# Fitting a helical minibinder to a Treponema protein

The surface this binder covers is made of a helical stretch where isoleucine and leucine sit among charged side chains, a neighbouring strand, and several loops. It belongs to a pyridoxamine 5'-phosphate oxidase N-terminal domain-containing protein from Treponema.

Target sequence: MERKLSINDIAAYLDEIGLQYMATIGLDGKPKVRPVQYMILRDDKLWFCTNSEKAMYAELQKSPFIDLCGSRLQKDEITTAWIRFSAEVVFPAESEEIRGIKKAIMQKSKIVRELYNNNQEHPLFKVFYLNNICGSVNNLGHVKGLEERNDFSRPIEFSFKEGEL

Starting sequence of the 85-residue minibinder: HETESDKLLKQLVKAVHSGDQGLREEIKRLMIELMTAAKEEYANASEEDLEAASNFVNHLVVFPHDIAEQFGFSDADLARAINPN

Modelled complex:
Amino acid sequence: MERKLSINDIAAYLDEIGLQYMATIGLDGKPKVRPVQYMILRDDKLWFCTNSEKAMYAELQKSPFIDLCGSRLQKDEITTAWIRFSAEVVFPAESEEIRGIKKAIMQKSKIVRELYNNNQEHPLFKVFYLNNICGSVNNLGHVKGLEERNDFSRPIEFSFKEGEL
Amino acid sequence: HETESDKLLKQLVKAVHSGDQGLREEIKRLMIELMTAAKEEYANASEEDLEAASNFVNHLVVFPHDIAEQFGFSDADLARAINPN
Repeated sequence: MERKLSINDIAAYLDEIGLQYMATIGLDGKPKVRPVQYMILRDDKLWFCTNSEKAMYAELQKSPFIDLCGSRLQKDEITTAWIRFSAEVVFPAESEEIRGIKKAIMQKSKIVRELYNNNQEHPLFKVFYLNNICGSVNNLGHVKGLEERNDFSRPIEFSFKEGEL
Repeated sequence: HETESDKLLKQLVKAVHSGDQGLREEIKRLMIELMTAAKEEYANASEEDLEAASNFVNHLVVFPHDIAEQFGFSDADLARAINPN
């Protein structure tokens, strides 16, 4: 029986790759893409942050659907690890839990601390998580804990739907 | 104990937060200097600091794209900021 990928495995893999690219639906209805960085896993959710004055924020307010990918050459410089998935972005209402998420993100990233003047209450500082995650990893290198299943011809599929987490 | 990249990050963020479009060229220079310093610090990082240094360099790939929207930087400007060599 194949080992099923968990949200923790996906979070660890996003951290290992280090950088992701997020596609959004532009305000003009055309695809837009930019680099992003996954921040933290908490409460079984993958958390990101953004600034509410960025185009990406306006795009996500109008249409929350995204696609995300990441890839990296492994140390052998031949094997490519990659991941891709679709999702829906959720900007939660402010709460004590969300203040905790903002604090944890600032503890992880000195860039975020500098951008928001060490103020987790900064009005432009927004956090979001992903719902309805559906995708695959093509393991031409390694996925930690799945090394023995390194079948380069078949991607490992995963799905984390609302209510299934 | 403040690193060169810490000093440059503070200068860059201050310039960006001013919103002064007259600082556009200074901001480009600071982005290049910051990535250069960050990569050097990563190359010299102790084992204890390596993960944090790597994460910082990766995040600096994202940062120029955020600034590009605000200051209208070209693809060439972004390429130099990410790969200053």

The binder's first helix lies against the target's Lys110, Ile111, Glu114 and Leu115. Its third helix shares that patch and reaches across the target's Pro35, Val36 and Gln37 to the loops carrying Leu19 and Lys54.

Every structure and outcome here reflects a computer prediction, with nothing measured in a lab. Each mutant is compared with the baseline, meaning the best design so far.

## Beside the target's Gly18 loop

The first mutant changes asparagine 58 to histidine in the binder's third helix, where the asparagine rests against the target's Gly18. With this edit, recognition of the target is predicted to deteriorate. No reliable bound arrangement emerges, so we cannot say what the ring would touch. The starting design remains the baseline.

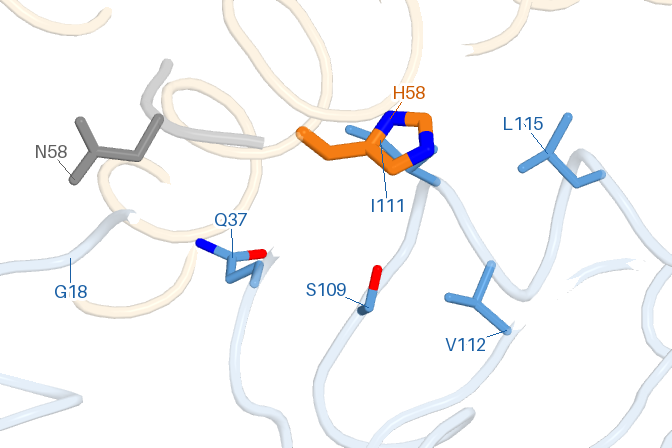
Asparagine 58 to histidine, overlaid on the earlier pose near the target's Gly18 and Gln37, with the old side chain gray, the new one orange and target residues blue. Here and below, any dashes link polar atoms that lie close in one sampled model; the discussion ignores those that don't recur across predictions.

Changing asparagine 58 to tyrosine offers the same glycine a larger ring. This seems to diminish predicted affinity sharply, and the binder's placement becomes uncertain. Glycine has no side chain, so its neighbours approach the backbone itself, which may leave little room for tyrosine.

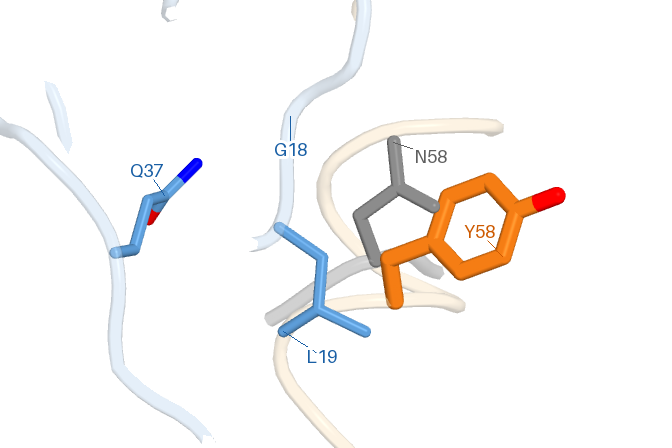
Asparagine 58 to tyrosine, beside the target's Gly18, Leu19 and Gln37.

Next, asparagine 58 to glutamate puts a negative charge at the Gly18 contact. Following this edit, the modelled complex shows impaired binding and no dependable pose. A short, neutral amide may suit this loop better than a longer acid, and Asn58 stays.

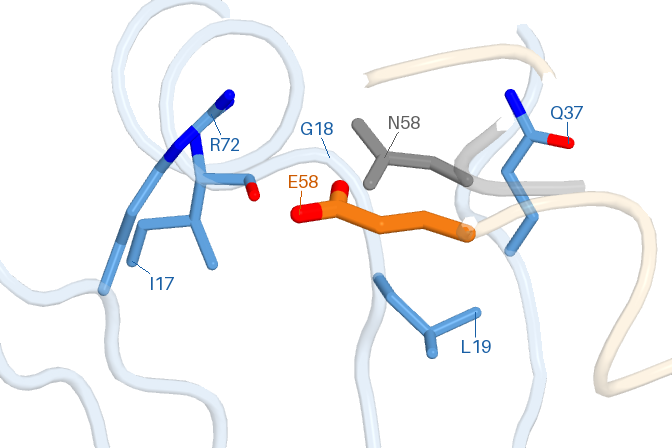
Asparagine 58 to glutamate, with the target's Gly18, Leu19, Gln37 and Arg72.

## Along the target's helix and around Gln37

In the binder's first helix, His17 leans on the target's Leu115 and hydrogen bonds to its backbone. Should we change histidine 17 to lysine, recognition is expected to improve. Lysine keeps those contacts and adds hydrogen bonds to the target's Asn117 and the backbone of Glu114, probably because its long, flexible chain reaches acceptors that a ring cannot. The backbone of the binder's Asn55 also gains a hydrogen bond to the target's Gln37. This mutant becomes the baseline.

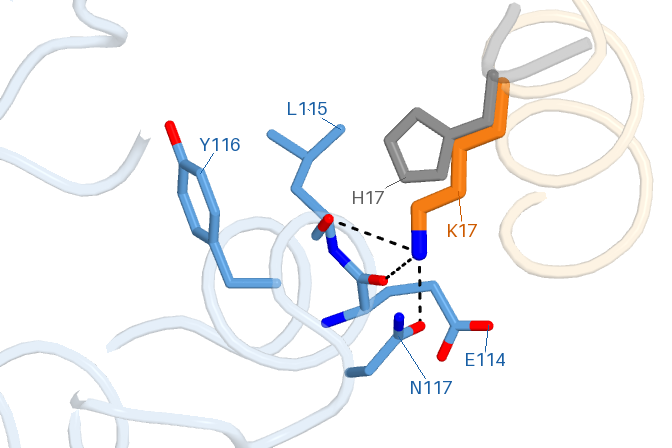
Histidine 17 to lysine, near the target's Glu114, Leu115 and Asn117.

Asparagine 55 to phenylalanine replaces that third-helix partner of Gln37 with an aromatic residue. The edit seems to diminish predicted affinity greatly and is set aside. No convincing complex forms, which suggests that the binder, as it stands, does not readily seat a ring here.

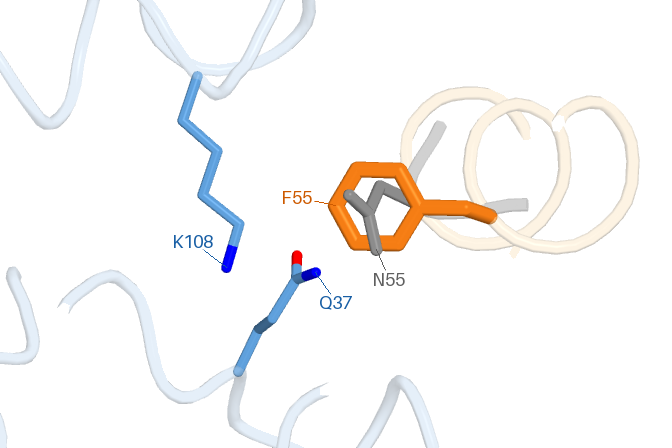
Asparagine 55 to phenylalanine, with the target's Gln37 and Lys108.

The binder's Leu9, in the first helix, nestles among the target's Lys110, Ile111 and Glu114. After a change of leucine 9 to tyrosine, the computed complex shows severely impaired binding. The new contacts cannot be read with confidence, but a rigid ring with a polar tip plausibly fits poorly in a space that suits leucine.

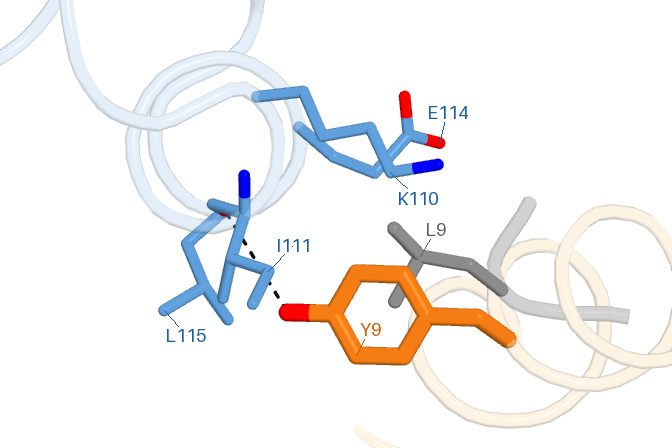
Leucine 9 to tyrosine, facing the target's Lys110, Ile111, Glu114 and Leu115.

From the third helix, the binder's Phe56 also covers the target's Lys110 and Ile111. If we change phenylalanine 56 to aspartate, recognition is predicted to deteriorate badly, with no clear docking position. An acid might pair with lysine in principle, but losing the nonpolar cover over Ile111 probably costs much more.

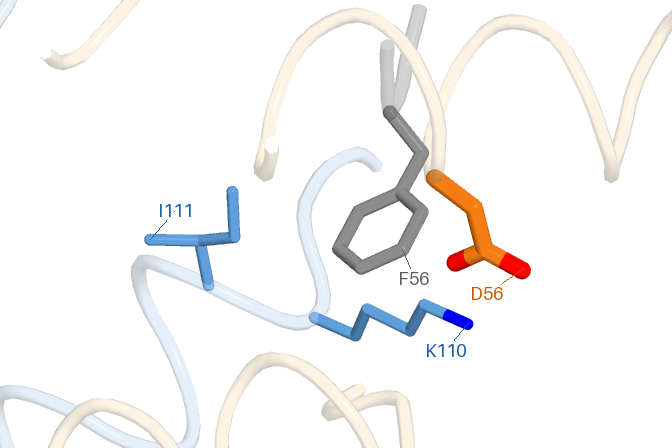
Phenylalanine 56 to aspartate, overlaid on the earlier pose by the target's Lys110 and Ile111.

Leucine 9 to methionine keeps a hydrophobic side chain against the target's Lys110, Ile111 and Glu114. It appears to cut predicted affinity steeply, leaving the binder without a trustworthy placement. Together with the tyrosine result, this suggests that leucine's compact, branched shape matters, and Leu9 stays.

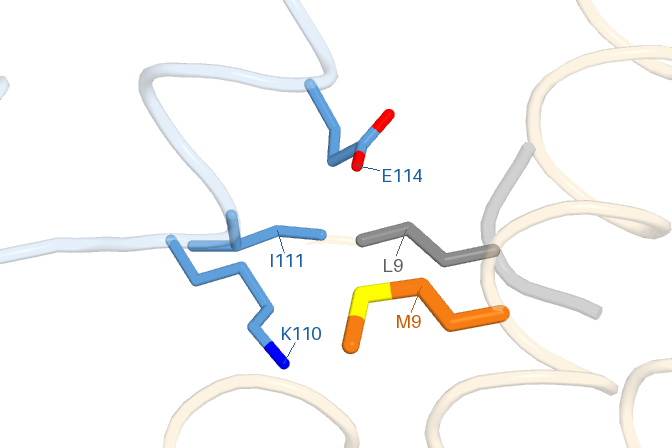
Leucine 9 to methionine, among the target's Lys110, Ile111 and Glu114.

## Back at the Gly18 loop

Asparagine 58 to valine makes the binder's contact with the target's Gly18 nonpolar. Following the edit, the predicted complex shows weaker binding. Valine settles against the target's Leu19 and Gln37 instead, while the binder's Asn55 loses its backbone hydrogen bond to Gln37. The new packing apparently does not repay what is lost.

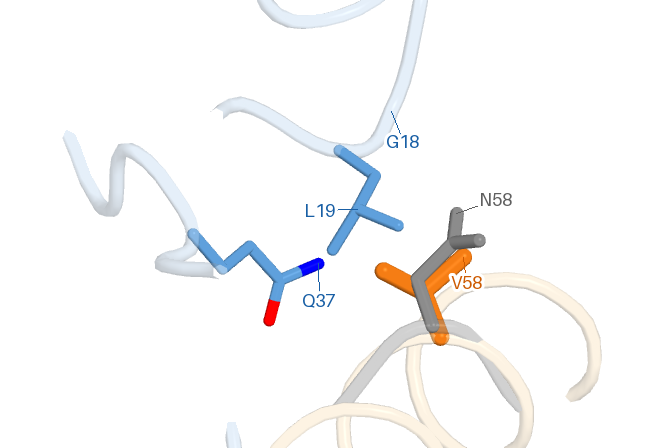
Asparagine 58 to valine, beside the target's Gly18, Leu19 and Gln37.

Asparagine 58 to serine presents Gly18 with a smaller side chain that is still polar. Should this edit be made, recognition is expected to fall off sharply. There is no reliable pose to inspect, but bulk alone cannot explain this position. Asparagine's particular combination of length and polarity may be what counts, and the baseline keeps it.

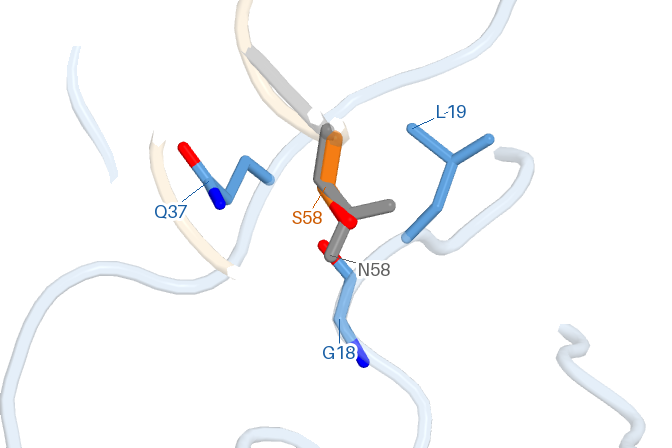
Asparagine 58 to serine, near the target's Gly18, Leu19 and Gln37.

## The binder's third helix and its surroundings

The binder's Lys39 sits in the second helix and has no lasting contact with the target. Changing lysine 39 to leucine seems to leave predicted affinity about intact. Leucine does not engage the target either, which likely explains the result. Elsewhere, the binder's Asn55 gains packing and a hydrogen bond with the target's Lys108, while its Asp66 loses packing against the target's Lys54. The edit is not kept.

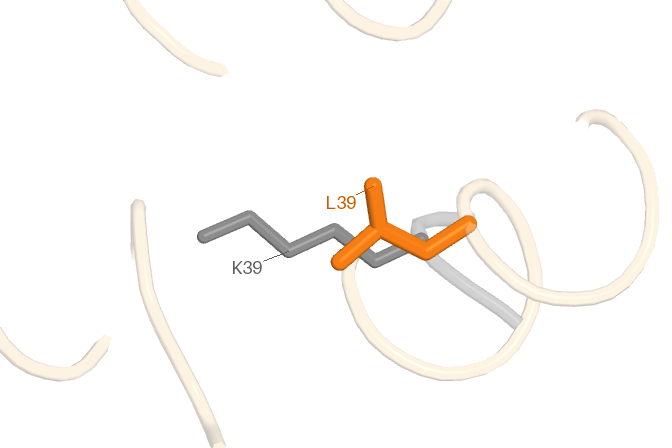
Lysine 39 to leucine, with no target residue close enough to draw.

The next mutant combines serine 18 to threonine with asparagine 55 to phenylalanine. Ser18, in the binder's first helix, makes no regular target contact, while Asn55 bonds through its backbone to the target's Gln37. Following both edits, the modelled complex shows impaired binding, so neither is carried forward.

The binder shifts: Phe55 meets the target's Lys110, and Thr18 stays unengaged. The binder's Val57 gains contact with the target's Gly18 and Gln37, and its Asn58 bonds to Gln37. However, its Phe56 leaves Lys110 and Ile111, and its Lys17 loses the bond to Leu115's backbone. That looser hold on the target's helix probably outweighs the gains.

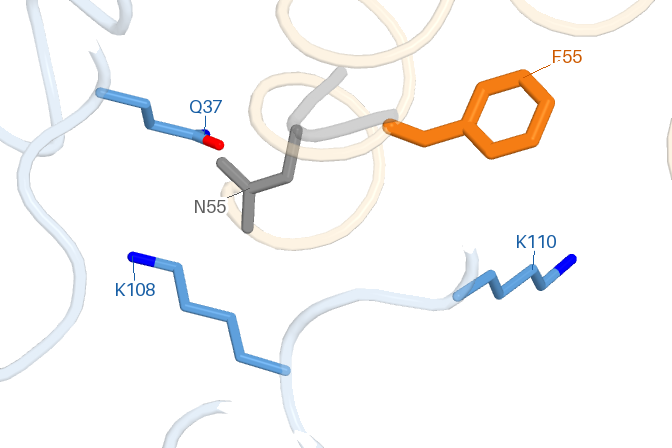
Asparagine 55 to phenylalanine in the double mutant, with the target's Gln37, Lys108 and Lys110.

Farther along the third helix, the binder's Glu69 only grazes the target's Ala55. Should we change glutamate 69 to threonine, recognition is predicted to deteriorate severely, and no credible pose remains. So slight a contact does not explain the loss. Threonine branches next to the backbone and may unsettle the helix. Glu69 stays.

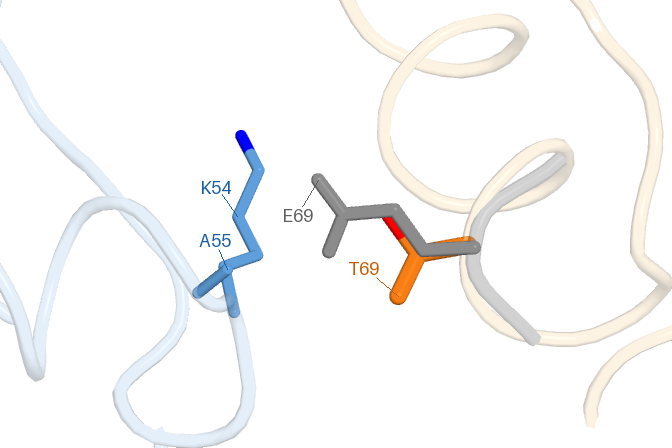
Glutamate 69 to threonine, overlaid on the earlier pose near the target's Lys54 and Ala55.

Another mutant pairs glutamate 51 to alanine with asparagine 55 to phenylalanine, both in the third helix. Glu51 lies near the target's similarly charged Asp15, and Asn55 has its backbone bond to the target's Gln37. The pair seems to enhance predicted affinity, and both edits join the baseline.

Ala51 makes no persistent contact, but Phe55 now lies against the target's Gln37, Met39, Lys108 and Ser109, and the backbone of the binder's His59 bonds to Gln37. Since phenylalanine alone fares much worse on the same baseline, removing the charge repulsion may be what lets the ring settle. Alanine is not tested alone, so the gain belongs to the pair.

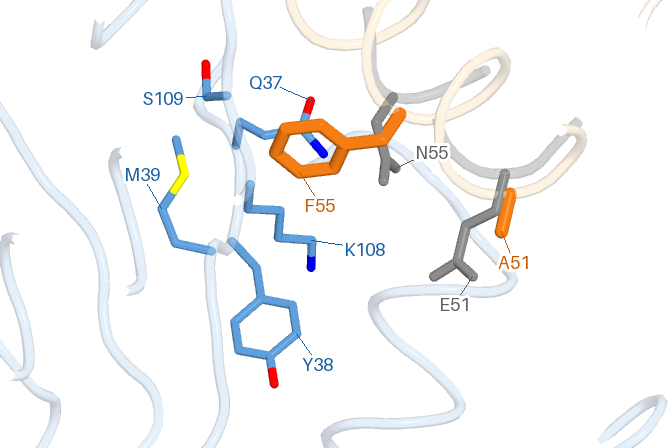
Glutamate 51 to alanine and asparagine 55 to phenylalanine, with the target's Gln37, Met39, Lys108 and Ser109.

The binder's Pro64 lies within the third helix and has no consistent partner on the target. After a change of proline 64 to phenylalanine, the computed complex shows greatly improved binding, making this the new baseline. The ring has no consistent partner either. The binder's His59 gains contact with the target's Met39 and gives up its backbone bond to Gln37, which hardly explains so large an effect. Proline interrupts helical hydrogen bonding, so replacing it may steady the helix that carries much of the interface.

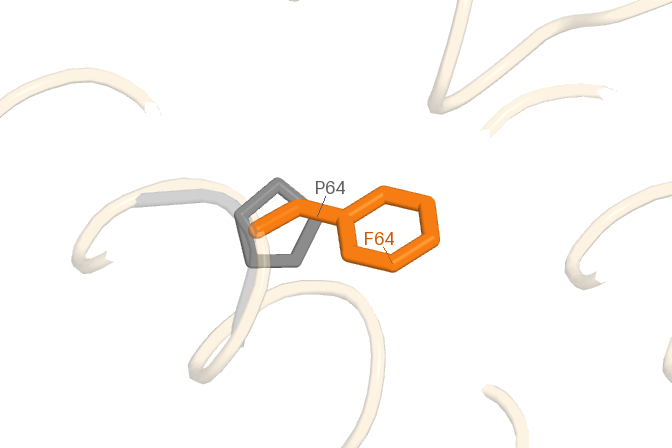
Proline 64 to phenylalanine, with no target residue near enough to show.

## The target's Glu114 patch and Ala55 loop

In the first helix, the binder's Val13 touches the target's Glu114 and Leu115. If we change valine 13 to alanine, recognition is expected to continue much as before. Alanine reaches only Glu114, and the binder's Lys17 loses its bond to Leu115's backbone, while its Glu69 gains one to the backbone of the target's Ala55. These changes may roughly cancel, and the baseline keeps valine.

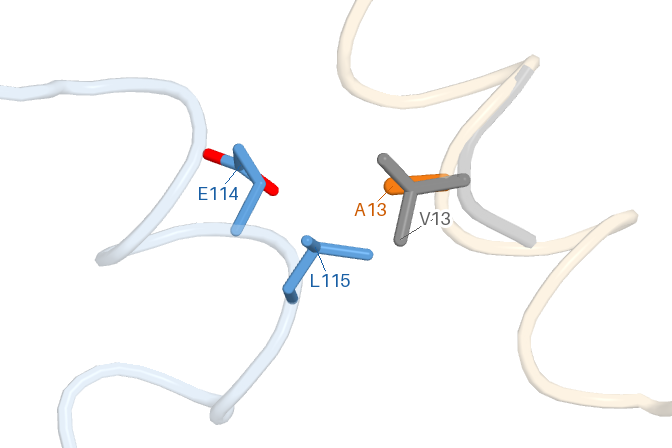
Valine 13 to alanine, facing the target's Glu114 and Leu115.

Leucine 9 to methionine returns on the current baseline, where leucine still meets the target's Lys110, Ile111 and Glu114. The edit seems to diminish modelled affinity and is dropped. Methionine touches the same residues, so the contacts alone do not explain the decline. Its more flexible chain may fit less snugly.

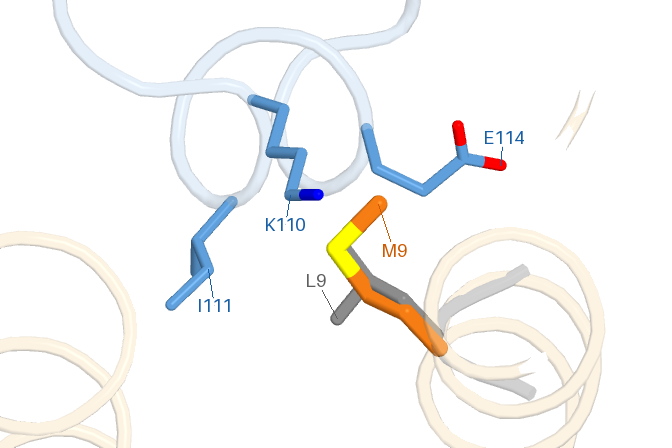
Leucine 9 to methionine, against the target's Lys110, Ile111 and Glu114.

Glutamate 69 to histidine alters the binder residue that brushes the target's Ala55. Following this edit, the predicted complex shows essentially unchanged binding, and the baseline stands. Histidine finds no stable contact, and the binder's Asp66 loses its packing against the target's Lys54. A negative charge at position 69 therefore looks dispensable, at least on this baseline.

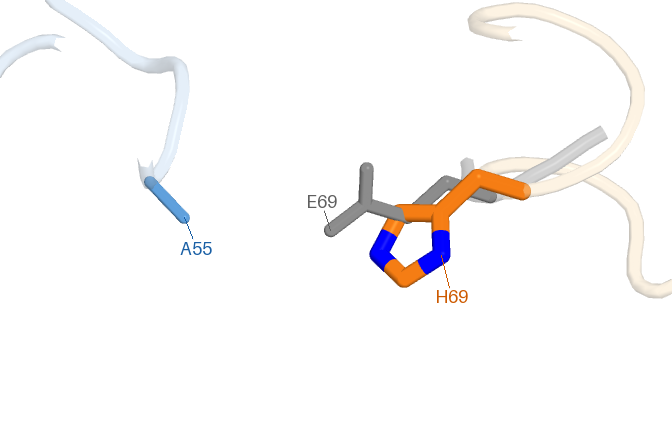
Glutamate 69 to histidine, near the target's Ala55.

## The whole interface

The best design overall carries histidine 17 to lysine, glutamate 51 to alanine, asparagine 55 to phenylalanine and proline 64 to phenylalanine. It is predicted to bind far better than the start, with a confidently modelled interface.

Its sequence: HETESDKLLKQLVKAVKSGDQGLREEIKRLMIELMTAAKEEYANASEEDLAAASFFVNHLVVFFHDIAEQFGFSDADLARAINPN

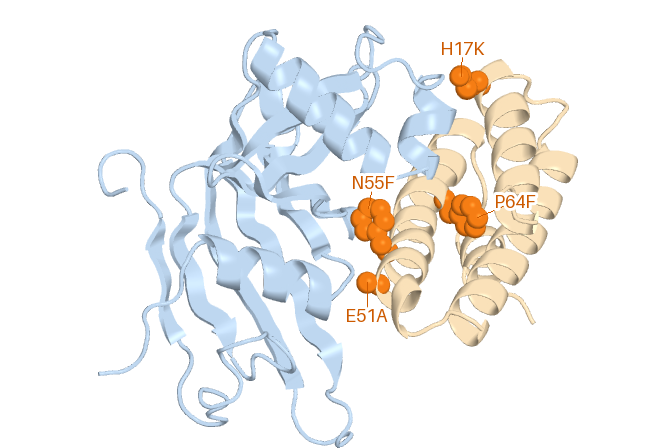
The final complex, with the target pale blue, the binder pale orange and side chains that differ from the start as orange spheres.

The predictions favor hydrophobic cover over the target's Ile111 and Leu115. The binder supplies it with a branched leucine at position 9 and an aromatic ring at 56, supported by Leu60 and Phe63, while position 13 accepts valine or alanine. At the edge of that patch, they favor a long hydrogen bond donor, lysine, at 17.

Along the binder's third helix, they favor asparagine at 58 beside the target's Gly18 and Leu19, and phenylalanine at 55 against Gln37 and Met39 when paired with alanine at 51. Phenylalanine is strongly preferred to proline at 64, even without direct contact. The binder's His59 bonds to the target's Ser109, and its Asp6 and Asp66 form salt bridges with Lys110 and Lys54, though no mutant tests these positions.

The predictions argue against tyrosine or methionine at binder position 9, aspartate at 56, threonine at 69, every replacement tried at 58, and phenylalanine at 55 while Glu51 still sits near the target's Asp15.